Interviewer: The target is a nitroreductase family deazaflavin-dependent oxidoreductase from a Chloroflexota bacterium: MTNERSYRRPSRLRVHFFDPLARFMIGRGLAPGGNSQDGSGMRVLEVRGRKTGRWYQRPVVVGAVDGRRYIVSLWGESQWARNLRANAAAKLRVGSRIEPIEGHELKNEEEKAGVLLAICRKYPSVFRRYFKVDPKQVTLEQARELATRYPVFRIEIAAVDRVQGRGDADEAPTPMRDASRTSSPL

The starting nanobody, numbered sequentially along its chain, is: QVQLQESGGGLVQAGGSLRLSCAASGRTSGIIVMAWFRQTPGKEREFVAAIVMSDGSTLYADSVKGRLTISRGNAKNTVSLQMNVLKPDDTAVYYCAAISLIGNILDPYWGQGTQVTVSS

In silico complex, binder last:
């Protein structure tokens, strides 16, 4: 029986690697899928802190299936997932491009399972490493199990006014520590 | 698979210099960044320096700015780390890393490491 509330520990190599270097690479447009036509790939998510009101940056992987985009919290209940749940207005950044978005958490478990199944099959090397399942053999029952542990957000394009980006010039995004168990990227 | 081979480590007196090298082989076509990390016993591996293979842009950890320089080597998918004014605190195993676009995620390949020991 899996512990649905446990935060999966990232490997030490991934944690050390992703915070400063991933933000550097993504900021220069050097991110997998940065120029994809379906909007998938690595991005920096900029999200409001739910307690502090400050903007925070996190590298995330955007998946695209059936004409919709999603972000999965690959470490389980992360700080960025909690922040995005509290305030749906956020931004995705790659290079100089900034995309205002709203992130809406999928709450229906069967919908989440269906999305997770499709994402695992479309992006097998990403999810093999984080979910410990064979993405080519993943079953709907395994996807239902994953749905109980991993927050999934659907991304929608937002008008600038709805993202509340107008005040963020005086509140620059603050990188969170990469060793935090609740705020790891990816 | 990508294989990374580090070389150039050794023993050096404080204030001295070493040059580390790393060559990538195998399926190297997707490598976009090469980097150096280091690890002391009992600590987690820490970032040292990285270079973008396409344009030579660099990033350094604050602890090494001005003393360590990463550069692309003469051969494709080769990098070096010039280490100057070495301090005992620079003693560590130095690991080369390569970051590739394979699989739609940033996923480093690691070398086996090379020991650098700086005596006082």
């Amino acid at each position: 029986m899996t512990n649905e509330r446990s935060y999966r520990r990232p490997s030490r190599l991934r944690v050390h690697f992703f915070d400063p270097l991933a933000r550097f690479m993504i900021g220069r447009g050097l991110a997998p899928g940065g120029n994809s036509q379906d909007g998938s790939g690595m991005r920096v998510l900029e999200v409001r802190g739910r307690k502090t009101g400050r903007w925070y940056q996190r590298p995330v992987v955007v998946g695209a299936v059936d004409g919709r985009r999603y972000i999965v919290s690959l470490w389980g209940e992360s700080q960025w997932a909690r922040n995005l749940r509290a305030n749906a207005a956020a931004k995705l950044r790659v290079g100089s491009r900034i995309e205002p978005i709203e992130g809406h958490e999928l709450k229906n478990e069967e919908e989440k399972a269906g999305v997770l199944l499709a994402i695992c099959r479309k992006y097998p090397s990403v999810f093999r490493r984080y979910f410990k399942v064979d993405p080519k053999q993943v079953t709907l029952e395994q996807a239902r199990e994953l749905a109980t542990r991993y927050p999934v957000f659907r991304i929608e394009i937002a008008a600038v006014d709805r993202v509340q980006g107008r005040g963020d010039a005086d509140e620059a995004p603050t990188p969170m520590r990469d060793a935090s168990r609740t705020s790891s990227p990816l | 698979q990508v294989q990374l081979q580090e070389s150039g480590g050794g023993l050096v007196q404080a204030g001295g210099s070493l040059r580390l090298s790393c060559a990538a082989s195998g399926r190297t076509s997707g490598i976009i960044v090469m980097a150096w990390f280091r690890q002391t016993p009992g600590k987690e591996r820490e970032f040292v320096a990285a270079i973008v293979m396409s344009d030579g842009s660099t990033l350094y950890a604050d602890s090494v700015k001005g003393r360590l320089t990463i550069s692309r080597g003469n051969a494709k998918n080769t990098v070096s780390l010039q280490m100057n004014v070495l301090k005992p605190d620079d003693t560590a195993v130095y690991y080369c890393a390569a970051i590739s676009l394979i699989g739609n995620i940033l996923d480093p390949y690691w070398g086996q490491g090379t020991q650098v020991t700086v005596s006082s």

Designer: Every structure and binding outcome here is computed rather than measured.

Interviewer: Does binding survive the binder swaps Asp55 to Gly and Ser57 to Asn intact?

Designer: No, it is predicted to weaken. In CDR2, Asp55 forms a salt bridge with target Arg28, and Ser57 hydrogen-bonds to it. The variant cannot be placed reliably, perhaps because that anchor is disrupted. The start remains the working design.

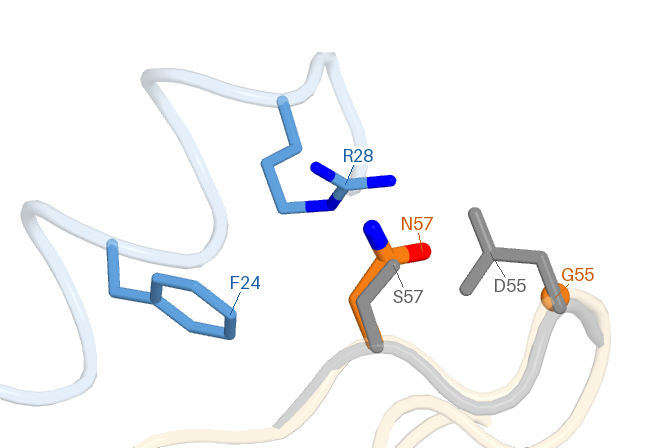
Asp55 to Gly and Ser57 to Asn are overlaid on the earlier pose, with old side chains gray, new ones orange, and target Phe24 and Arg28 blue. Each close-up shows one of several predicted models, with close polar atoms joined by dashes; only those that persist from model to model count as bonds in the text.

Interviewer: Would Ser57 to Asp with Leu59 to Ser bind better or worse?

Designer: Better, by prediction, and both swaps carry forward. Asp57 gives target Arg28 a second salt bridge, while nearby Ser59 keeps leucine's contact with target Phe24 but not Leu21. The binder shifts, bringing framework Phe47 and Trp110 against target Pro20 and Phe17. Charge pairing plausibly helps, though neither swap is tested alone.

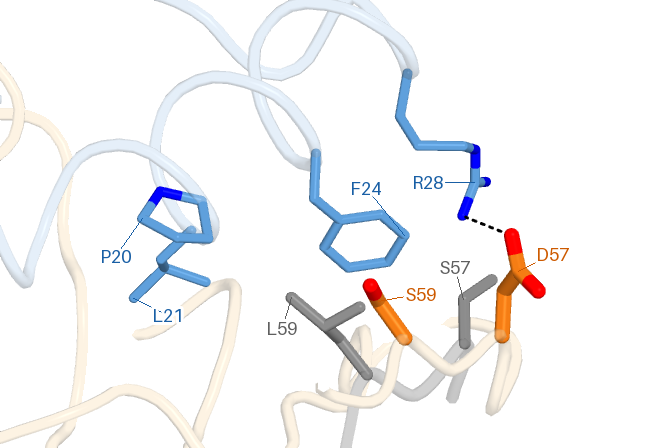
Ser57 to Asp and Leu59 to Ser appear with target Pro20, Leu21, Phe24 and Arg28.

Interviewer: Predict the consequence of Asp57 to Trp with Asp107 to Met.

Designer: Probably far weaker engagement. Neutral, hydrophobic side chains cannot replace the salt bridges from Asp57 to target Arg28 and from CDR3's Asp107 to target Arg129. No dependable pose emerges.

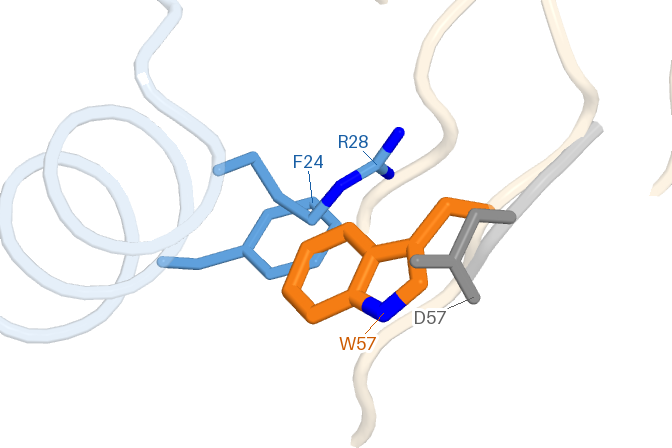
Asp57 to Trp is overlaid on the earlier pose beside target Phe24 and Arg28.

Interviewer: Does Ile32 to Val with Val52 to Tyr weaken or strengthen binding?

Designer: It sharply weakens predicted binding. Ile32 in CDR1 touches target Met25, and Val52 in CDR2 rests against target Phe24 and Leu30. Tyrosine may be too bulky there, but the variant's placement is too uncertain to tell.

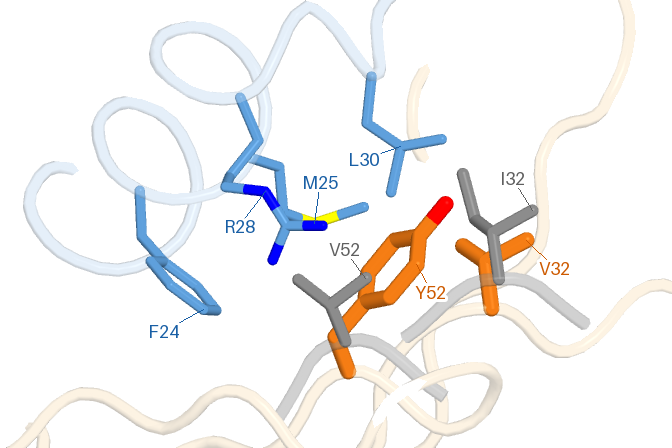
Ile32 to Val and Val52 to Tyr appear with target Phe24, Met25, Arg28 and Leu30.

Interviewer: Does Ser59 to Thr with Asp107 to Ile enhance binding?

Designer: No, it reduces modelled binding. Thr59 still meets target Phe24, but Ile107 loses the salt bridge to target Arg129 and finds no lasting partner. The pose also moves, costing framework contacts with target Phe17. The missing charge is a likely contributor.

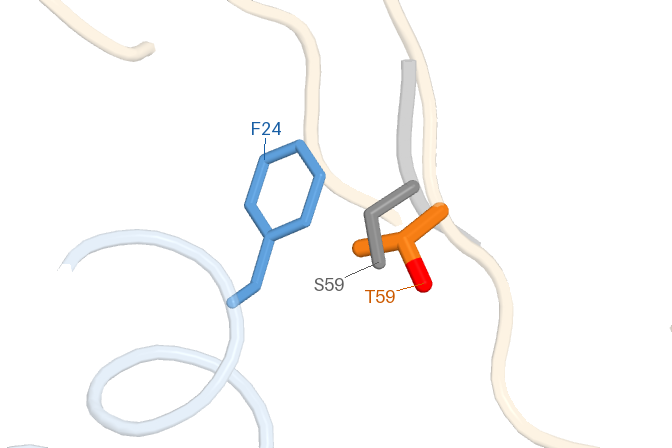
Ser59 to Thr is shown beside target Phe24.

Interviewer: Does Ala35 to Ile compromise binding relative to the working design?

Designer: Yes, severely, in the prediction. Ala35 in CDR1 only grazes target Leu21. Isoleucine reaches target Phe17, but the binder shifts, and its Phe37, Arg45 and Phe47 lose target Leu21, Phe17 and Pro20 respectively. Despite new contacts elsewhere, the added bulk seems to spoil the framework's fit.

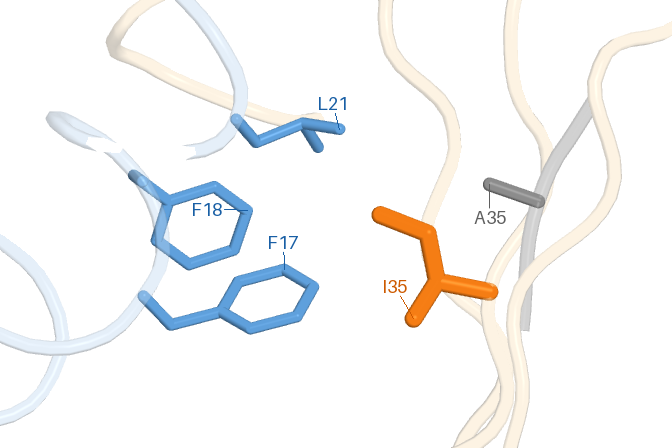
Ala35 to Ile is shown with target Phe17, Phe18 and Leu21.

Interviewer: Does binding survive Asn104 to Asp intact?

Designer: Yes, and it is predicted to improve, so Asp104 joins the working design. This CDR3 residue keeps its contact with target Tyr123 and adds hydrogen bonds to the backbone and side chain of target Ser125. That serine lies near the start of a helix, where exposed backbone NH groups often suit a carboxylate.

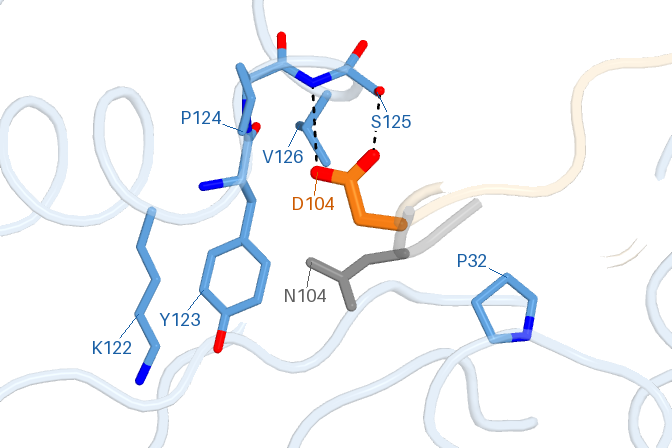
Asn104 to Asp is shown with target Tyr123, Pro124, Ser125 and Val126.

Interviewer: Would Ile32 to Asp with Asp57 to Lys bind better or worse?

Designer: Far worse, as computed, with no trustworthy pose. This step puts a charge where Ile32 meets the target's hydrophobic Met25 and Leu30, and turns a salt-bridge partner of target Arg28 positive. Either could be costly.

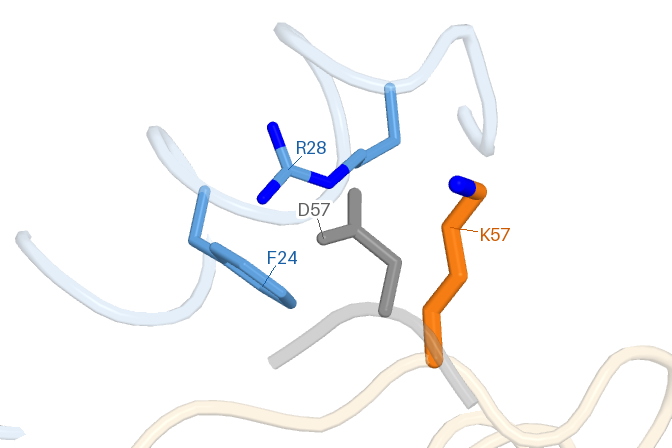
Asp57 to Lys appears beside target Phe24 and Arg28.

Interviewer: What do you predict for Asp104 to Tyr with Ile105 to Val?

Designer: Probably no real change in engagement, so the working design stays. Tyr104 gives up the hydrogen bonds to target Ser125, keeps Tyr123 and reaches Ser40 and Gly41. Its neighbour Val105 keeps target Val126 and exchanges Arg129 for Val61. New packing may offset the lost bonds.

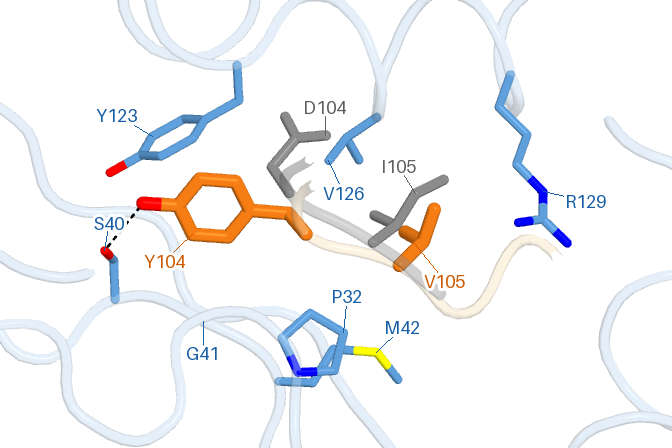
Asp104 to Tyr and Ile105 to Val appear with target Ser40, Gly41, Tyr123, Val126 and Arg129.

Interviewer: Does Val52 to Phe with Ser59 to Phe weaken or strengthen binding?

Designer: It greatly weakens expected binding. Both original residues touch target Phe24, and two added rings may crowd it, though there is no reliable pose to confirm that.

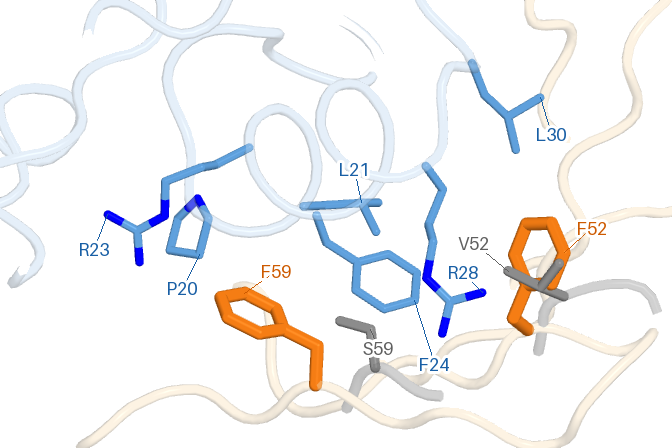
Val52 to Phe and Ser59 to Phe appear with target Leu21, Phe24, Arg28 and Leu30.

Interviewer: Does Leu106 to Gly enhance binding?

Designer: No, predicted binding falls steeply. Leu106 in CDR3 occupies a hydrophobic pocket formed by target Phe18, Ala22, Met25, Ala31, Pro32 and Met42. Glycine offers only a backbone hydrogen bond to target Arg129. Binder Ile105 takes over some pocket contacts, apparently without making up the loss.

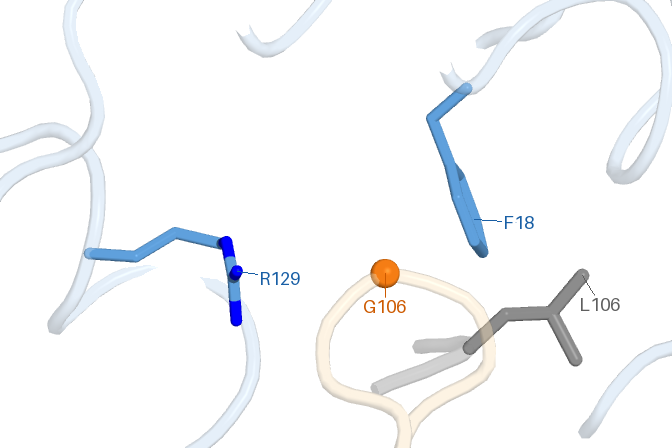
Leu106 to Gly appears with target Phe18 and Arg129, the old binder overlaid on the new pose.

Interviewer: Does Ile32 to Val with Leu106 to Phe compromise binding?

Designer: No, it is a predicted improvement, and both swaps are kept. Phe106 retains leucine's partners, adds target Ile26 and Leu30, and hydrogen-bonds through its backbone to target Arg129. Val32 loses target Leu30 and only brushes Met25. Better pocket filling is the likely reason, although this step does not isolate it.

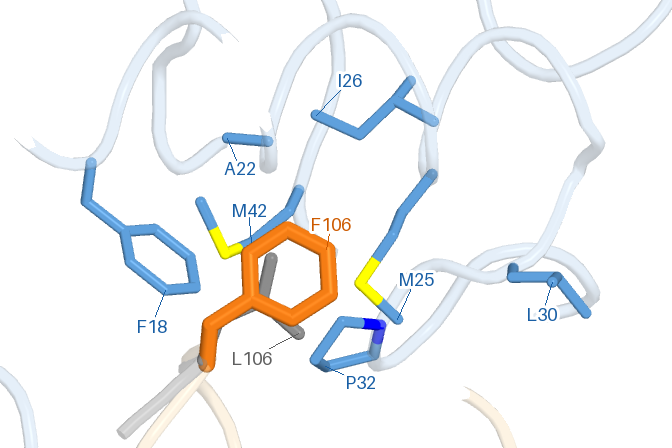
Leu106 to Phe is shown with target Phe18, Ala22, Met25, Ile26, Leu30, Pro32 and Met42.

Interviewer: Would Asp104 to Leu bind better or worse than the working design?

Designer: Worse, in the model. Leucine touches target Ser40, Gly41, Val61 and Tyr123 but loses the hydrogen bonds to Ser125. Here the extra packing seems insufficient compensation.

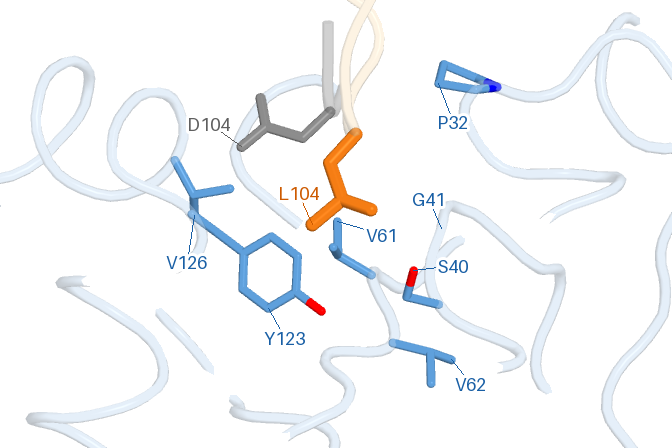
Asp104 to Leu is shown with target Ser40, Gly41, Val61 and Tyr123.

Interviewer: Predict the consequence of Phe106 to Trp.

Designer: Probably much weaker engagement. Tryptophan keeps most pocket contacts and hydrogen-bonds to the backbone of target Leu30, but loses target Phe18 and the bond to Arg129. Binder Phe37 also parts from target Phe18, suggesting that the larger ring disturbs the surrounding fit.

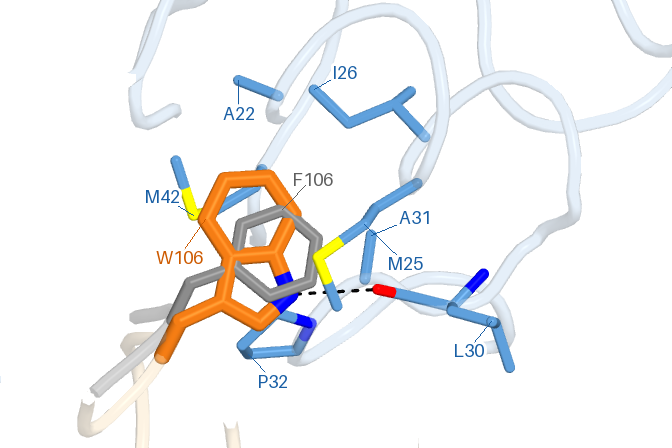
Phe106 to Trp appears with target Ala22, Met25, Ile26, Leu30 and Met42.

Interviewer: Does Asp104 to Glu with Asp107 to Tyr weaken or strengthen binding?

Designer: It weakens computed binding. Glu104 keeps the charge but leaves target Tyr123 and Ser125 to hydrogen-bond with the backbone of Gly33, so length may matter. Tyr107 loses the salt bridge to target Arg129 with no stable replacement.

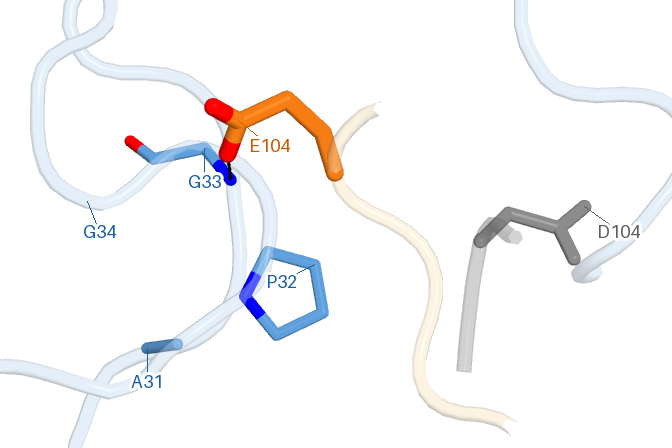
Asp104 to Glu appears with target Ala31 through Gly34, the old binder overlaid on the new pose.

Interviewer: Does Val33 to Met with Asp104 to Ala enhance binding?

Designer: No, it is expected to reduce binding greatly. In CDR1, Met33 keeps target Met25 and adds Leu21 and Phe24, while binder Ile99 and Ala50 lose those two partners. Ala104 retains only target Tyr123. Crowding and lost hydrogen bonds may both contribute.

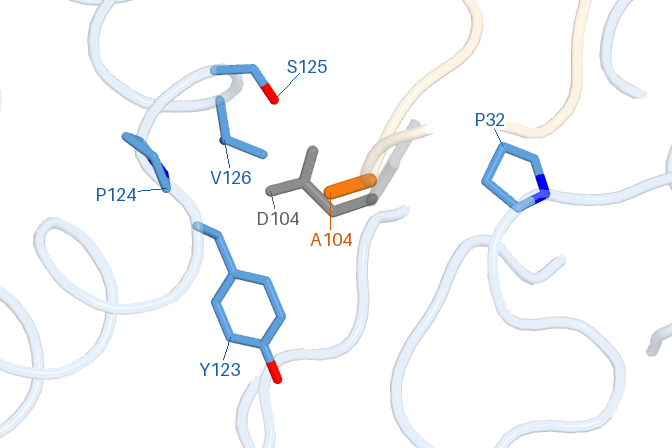
Asp104 to Ala is shown with target Pro32, Tyr123, Ser125 and Val126.

Interviewer: Which design is best overall?

Designer: The one carrying Ile32 to Val, Ser57 to Asp, Leu59 to Ser, Asn104 to Asp and Leu106 to Phe, predicted to bind far better than the start: QVQLQESGGGLVQAGGSLRLSCAASGRTSGIVVMAWFRQTPGKEREFVAAIVMSDGDTSYADSVKGRLTISRGNAKNTVSLQMNVLKPDDTAVYYCAAISLIGDIFDPYWGQGTQVTVSS

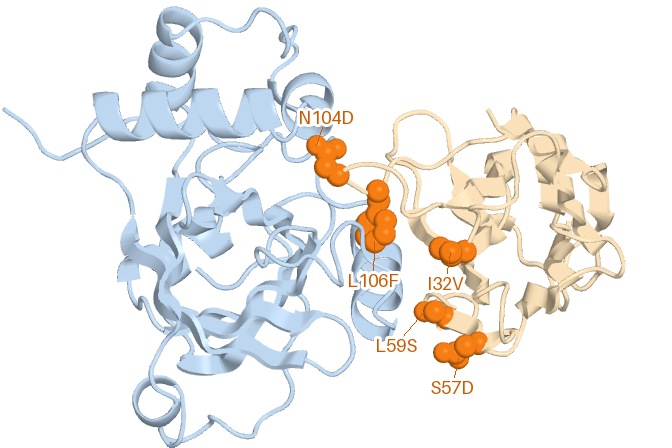
The final complex shows the target pale blue, the binder pale orange and the changed side chains as orange spheres.

Interviewer: What does this target want from a binder?

Designer: The predictions favor a closely fitted hydrophobic centre with acidic anchors around it. Binder Phe106 fills the pocket around target Ala22, Met25 and Met42, while binder Phe37, Phe47 and Ile99 cover the patch around target Phe17, Phe18 and Leu21. Aspartates suit binder positions 55 and 57, facing target Arg28, and 107, facing target Arg129. At 104, aspartate hydrogen-bonds to target Ser125, though tyrosine paired with Val105 does about as well.

They disfavor glycine or tryptophan at binder position 106, leucine at 104 and isoleucine in place of the small Ala35. Less certainly, since those swaps come in pairs, they also disfavor aromatic rings at 52 and removing the charges that meet the target's arginines.